# Fitting a nanobody to a bacterial gamma carbonic anhydrase family protein

The starting design is a 113-residue nanobody that rests against its target, a bacterial gamma carbonic anhydrase family protein, using its framework as well as its CDR loops.

Target: MEASLKLQKPTLHEKSFVAEGVCLIGAVTLKEGASVWYNSVLRADLEPIVIGENSNIQDGSVIHVDRGQPTIVGRNVTVGHGVVLHACTIEDDSLVGTGAIVLDGAVIRRRSLLGAGSVVPPRKSFPEGSLILGSPAKVARMLSAEEIEKIAEAARQYRMFWEAYLEKGITAFRK

Starting design: DVQLQASGGGSVQAGGSLRLSCVASQNLSSQFALGWYRQVPGSQRERVALIFGGMTVYAGSVEGRFTISRDNAKNSIYLQMNNLKPEDSAVYYCRAALGKEYWGQGTQVTVSS

Numbering runs sequentially along each chain and follows no antibody scheme. All structures and outcomes here are computed predictions, with nothing measured.

Binder framework residues Y37 and Q44 to E46 lie along target A3 to K6, while binder R47 and R95 form salt bridges with target E47. CDR2 covers target P48, V50, P70 and I72. Binder A33 in CDR1 meets target G68, and binder E101 in CDR3 rests against target R67.

## Trial 1: G99K

Is G99K positive, negative or null for predicted affinity?

Prediction: Positive, most likely. In CDR3, G99 only grazes target R67 and G68, and lysine finds no lasting partner, so the contacts do not explain the gain. G99K enters the working design.

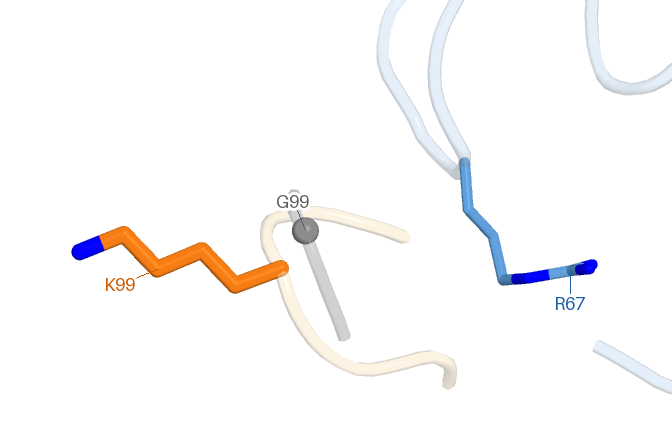
G99K near target R67, with the old side chain gray, the new one orange and target residues blue. In every panel, a dashed line is a polar contact in that particular model; the discussion ignores those that don't recur across predictions.

## Trial 2: L50Y, F52W and R95P

Would the L50Y, F52W and R95P variant bind better or worse than the working design?

Prediction: Far worse. In CDR2, L50 rests on target P48 and F52 on target P70 and I72, while R95 in CDR3 pairs with target E47. The variant cannot be placed reliably. Larger rings may crowd the interface, and proline removes a charge and may distort the backbone, but no mutation can be singled out. All are dropped.

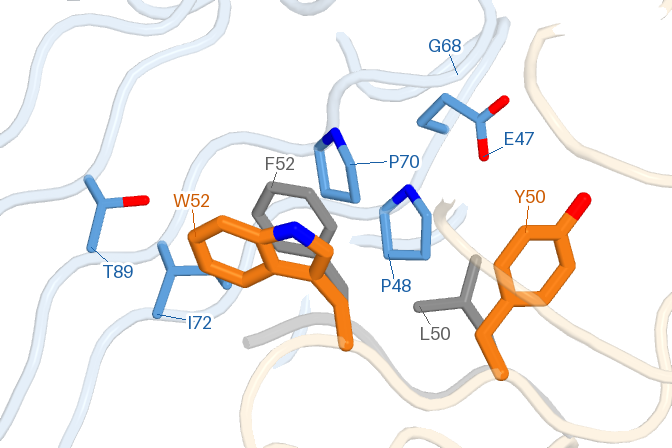
F52W and L50Y laid onto the earlier pose, near target P48, P70 and I72.

## Trial 3: F52R, A97S and E101I

What is the expected binding outcome of F52R, A97S and E101I?

Prediction: Probably much improved binding. Where F52 lies on target P70 and I72, arginine hydrogen-bonds to target Q69, T89 and the backbone of P70 and A87. In CDR3, S97 turns a glancing contact with target G68 into a hydrogen bond to its backbone. I101 gives up glutamate's salt bridge with target R67 and nestles against R67 and G68.

The pose shifts, bringing CDR1 onto target G105, R109 and R123 as some framework contacts lapse. This trial alone cannot divide the credit, and all three mutations are kept.

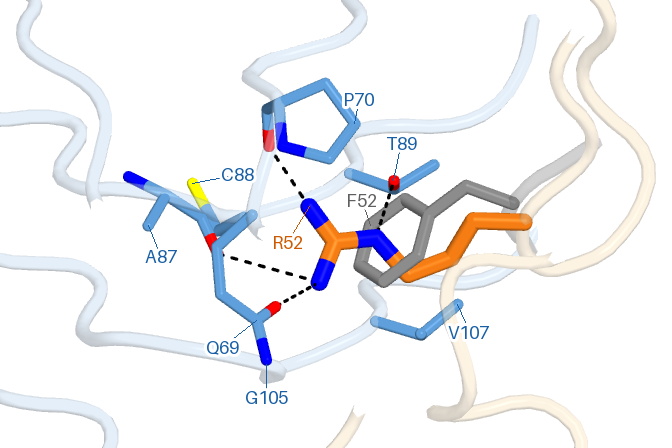
F52R among target Q69, P70, A87 and T89, with the old binder laid onto the new pose.

## Trial 4: S30R, L50V and R52Y

True or false: S30R, L50V and R52Y together strengthen binding?

Prediction: False; binding gets far weaker. No dependable pose emerges. Arginine at binder position 30 would face a like charge in serine's partner, target R109. Valine has less reach than L50 toward target P48 and P70, and tyrosine cannot reproduce R52's hydrogen bonds. Any of these could contribute, and none is kept.

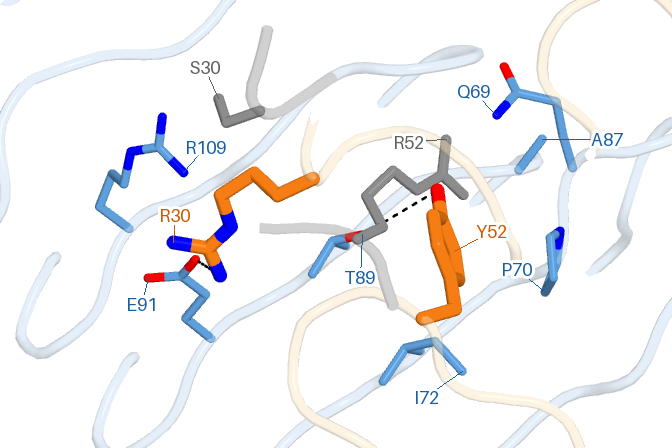
R52Y and S30R, with target Q69, P70, T89 and R109.

## Trial 5: A33V

If you tried A33V, what outcome for binding would you anticipate?

Prediction: A decline. A33 in CDR1 now sits on target P70. Valine also reaches target Q69, but binder Q31, R52 and R95 each lose some packing, suggesting that the branched side chain nudges the interface apart. Alanine stays.

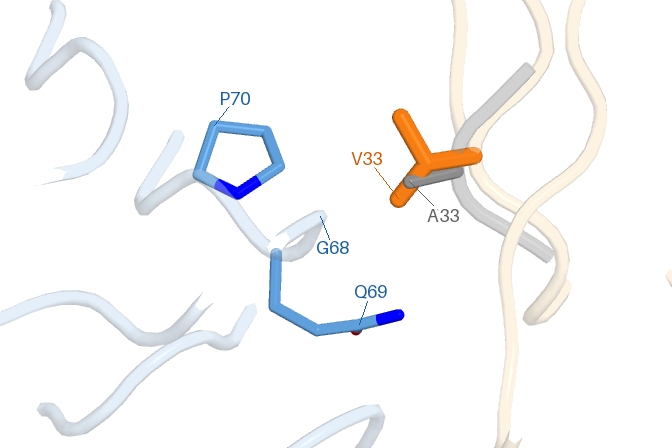
A33V beside target G68, Q69 and P70.

## Trial 6: K99R

Is the K99R variant a stronger or weaker binder than the working design?

Prediction: Neither, about on par. In the shifted pose, either CDR3 side chain lies against target R123, positive charge near positive charge, so the chemistry hardly changes. Lysine stays.

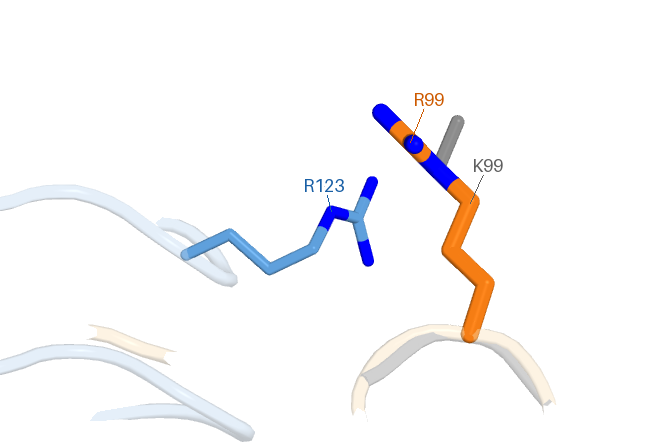
K99R next to target R123.

## Trial 7: I101S

How does I101S rate for predicted affinity: positive, negative or null?

Prediction: Strongly negative, most likely. Isoleucine covers target R67 and G68, whereas serine merely brushes G68. Binder A33 and R95 also lose packing on that loop. A small polar group seems a poor substitute for nonpolar bulk here, and I101 remains.

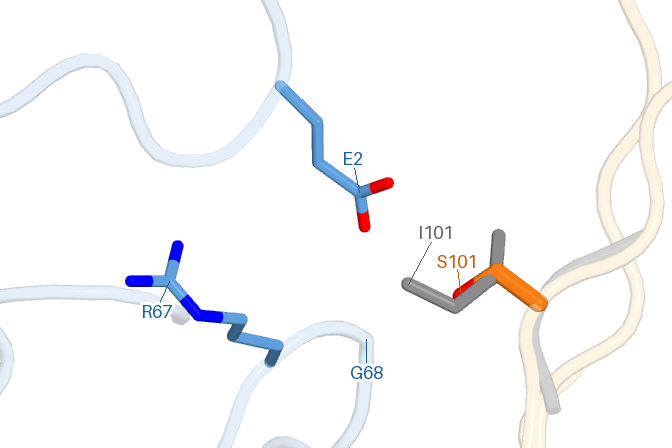
I101S with target E2, R67 and G68.

## Trial 8: G53A

Would the G53A variant bind better or worse than the working design?

Prediction: Worse. G53 in CDR2 skims target E91, and alanine adds only a faint touch on target T89. Binder G54 loses its backbone hydrogen bond to target E91, and M55 leaves target D92. The loop may need glycine's flexibility, and G53 is retained.

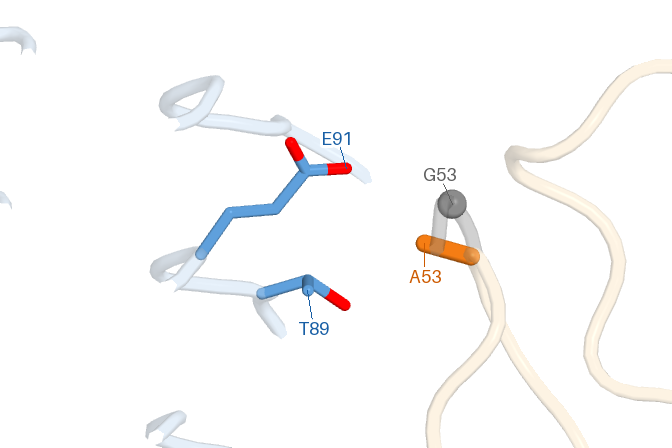
G53A near target T89 and E91.

## Trial 9: G54R

What is G54R expected to do to binding?

Prediction: Probably leave it unchanged. Arginine preserves this CDR2 position's backbone hydrogen bond to target E91 and adds a salt bridge with target E128, but it also approaches target R110. Attraction and repulsion may cancel. The mutation is not adopted.

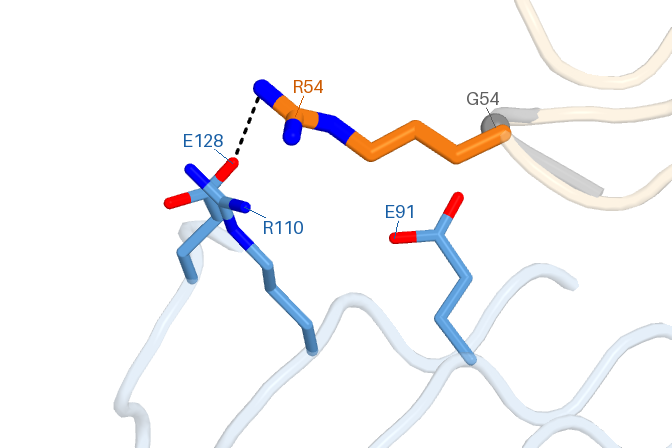
G54R among target E91, R110 and E128.

## Trial 10: S30V

True or false: S30V strengthens binding?

Prediction: True, binding improves. This CDR1 serine hydrogen-bonds to target R109, while valine packs against both target V107 and R109. Burying nonpolar surface is plausibly worth more than a bond that water could also supply. S30V joins the working design.

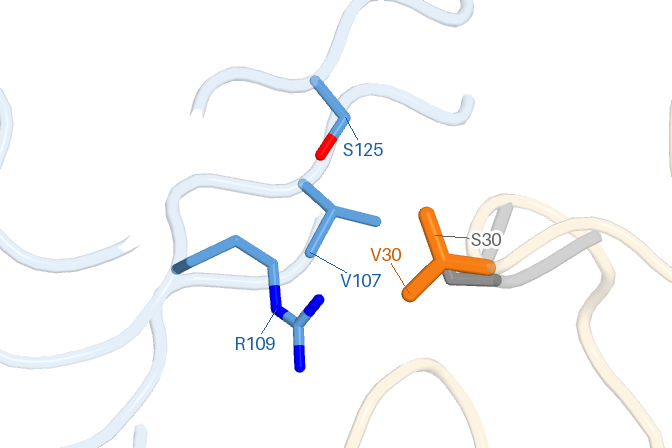
S30V with target V107, R109 and S125.

## Trial 11: I101E

What would you anticipate for binding after I101E?

Prediction: A decline. Restoring the original glutamate removes the packing on target R67 and G68, and its earlier salt bridge does not return. This supports a contribution from isoleucine in trial 3, and I101 stays.

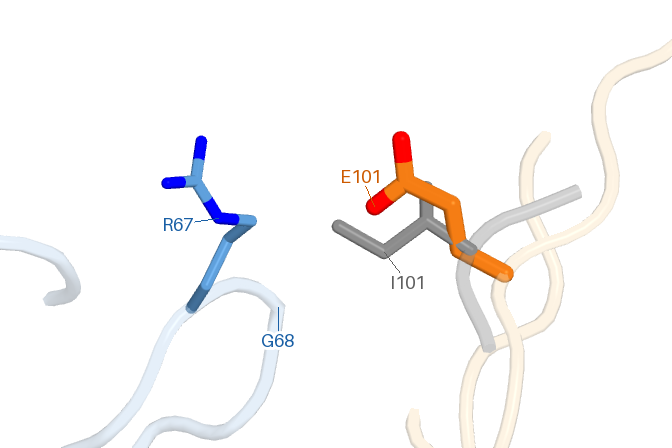
I101E near target R67 and G68.

## Trial 12: G53D

Does G53D make a stronger or weaker binder than the working design?

Prediction: Weaker. Unlike glycine, aspartate touches target V107 and forms a salt bridge with target R109, but it puts negative charge beside target E91. As with alanine, binder G54 and M55 lose contacts with target E91 and D92, again suggesting that a side chain disturbs the loop. Glycine stays.

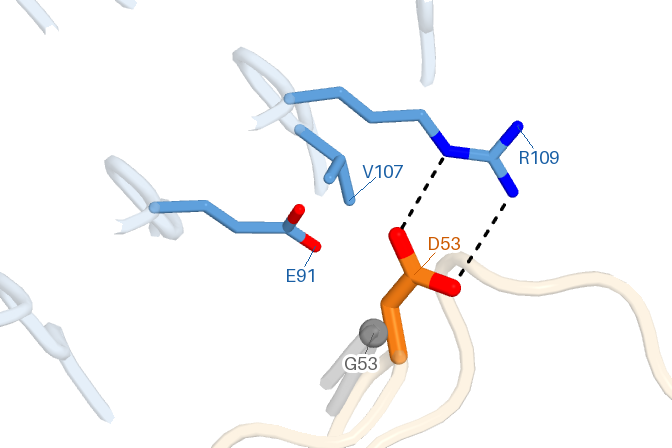
G53D among target E91, V107 and R109.

## Trial 13: R52K

Is R52K positive, negative or null for predicted affinity?

Prediction: Strongly negative, most likely. Lysine keeps the hydrogen bonds to target Q69, P70 and A87, but leans on target P70 and I72 instead of T89 and V107. Binder V30, G54 and M55 lose contacts with target R109, E91 and T89, respectively. Positive charge alone appears insufficient, and arginine stays.

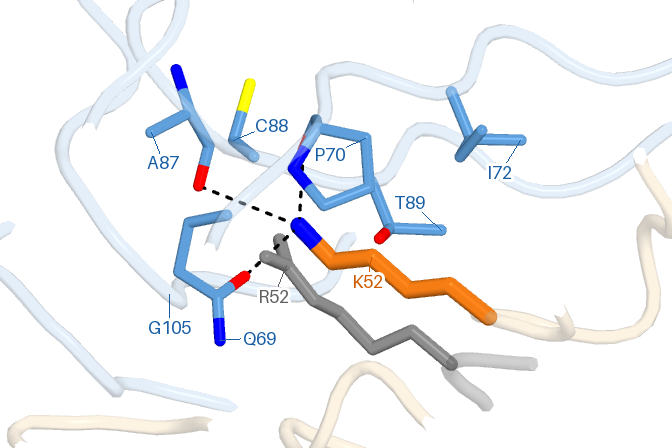
R52K with target Q69, P70, I72 and A87.

## Trial 14: R52F

Would the R52F variant bind better or worse than the working design?

Prediction: Worse. The original phenylalanine packs widely, including on target P70, I72, T89 and V107, but makes none of arginine's hydrogen bonds. Binder M55 again leaves target T89, and L98 loses its backbone bond to target Q69. Packing apparently cannot compensate, so R52 remains.

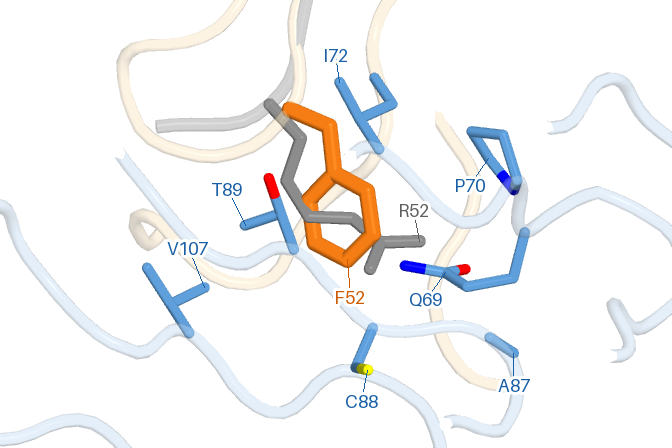
R52F amid target Q69, P70, I72, T89 and V107.

## Trial 15: R52G

What is the expected binding outcome of R52G?

Prediction: Probably diminished binding. Arginine's bonds and packing give way to a faint touch on target I72. Binder M55 loses target T89, as with lysine and phenylalanine, so arginine may help position CDR2. The contacts do not explain why glycine costs less than lysine. R52 is kept.

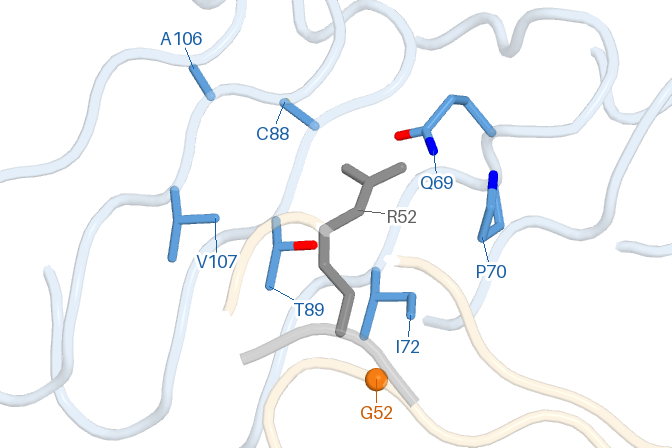
R52G near target P70, I72 and T89.

## Trial 16: R52K, R95N and S97V

True or false: R52K, R95N and S97V together strengthen binding?

Prediction: False; binding gets far weaker. Lysine again trades target T89 and V107 for packing on P70 and I72. N95 loses the salt bridge to target E47, although binder R47 picks one up. V97 swaps serine's hydrogen bond to target G68 for a backbone bond to target Q69. R52K is costly alone, so the others' effects remain uncertain. None is kept.

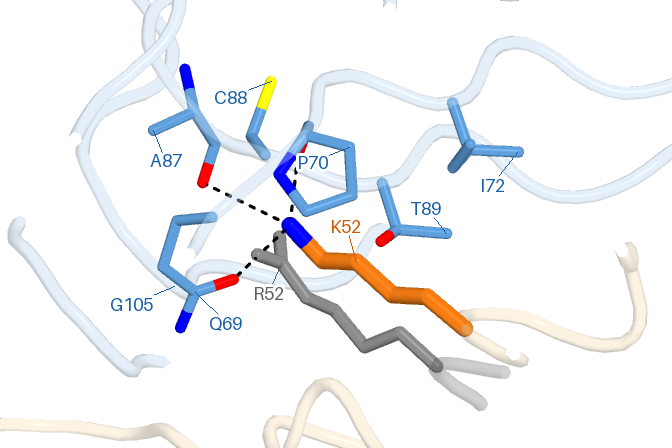
R52K in the combined variant, with target Q69, P70, I72 and A87.

## Which design comes out best?

The working design from trial 10 carries S30V, F52R, A97S, G99K and E101I. It is predicted to bind far better than the start, with a confidently modelled interface.

Final design: DVQLQASGGGSVQAGGSLRLSCVASQNLSVQFALGWYRQVPGSQRERVALIRGGMTVYAGSVEGRFTISRDNAKNSIYLQMNNLKPEDSAVYYCRASLKKIYWGQGTQVTVSS

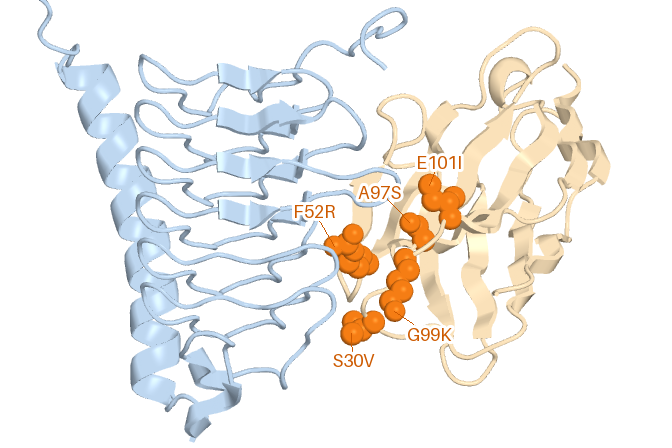
The final complex, with the target pale blue, the binder pale orange and side chains that differ from the start as orange spheres.

## What does this target want from a binder?

The predictions favor arginine at binder position 52, where it both hydrogen-bonds to target Q69, P70 and A87 and packs against T89 and V107. They favor nonpolar side chains on the flanks: valine at 30 against target V107 and R109, and isoleucine at 101 against target R67 and G68. Small residues suit positions 33 and 53, alanine and glycine respectively, while 99 accepts lysine or arginine and 54 accepts glycine or arginine.

Binder L50, M55 and V57 cover the nonpolar patch of target P48, V50, P70 and I72. Binder R95 pairs with target E47, and S97 bonds to target G68. These look useful, though none is tested alone.

The predictions argue against replacing R52, even with lysine, enlarging positions 33 or 53, or putting serine or glutamate at 101. They also counsel judging a new contact by what its neighbors lose, especially where CDR2 meets target T89, E91 and D92.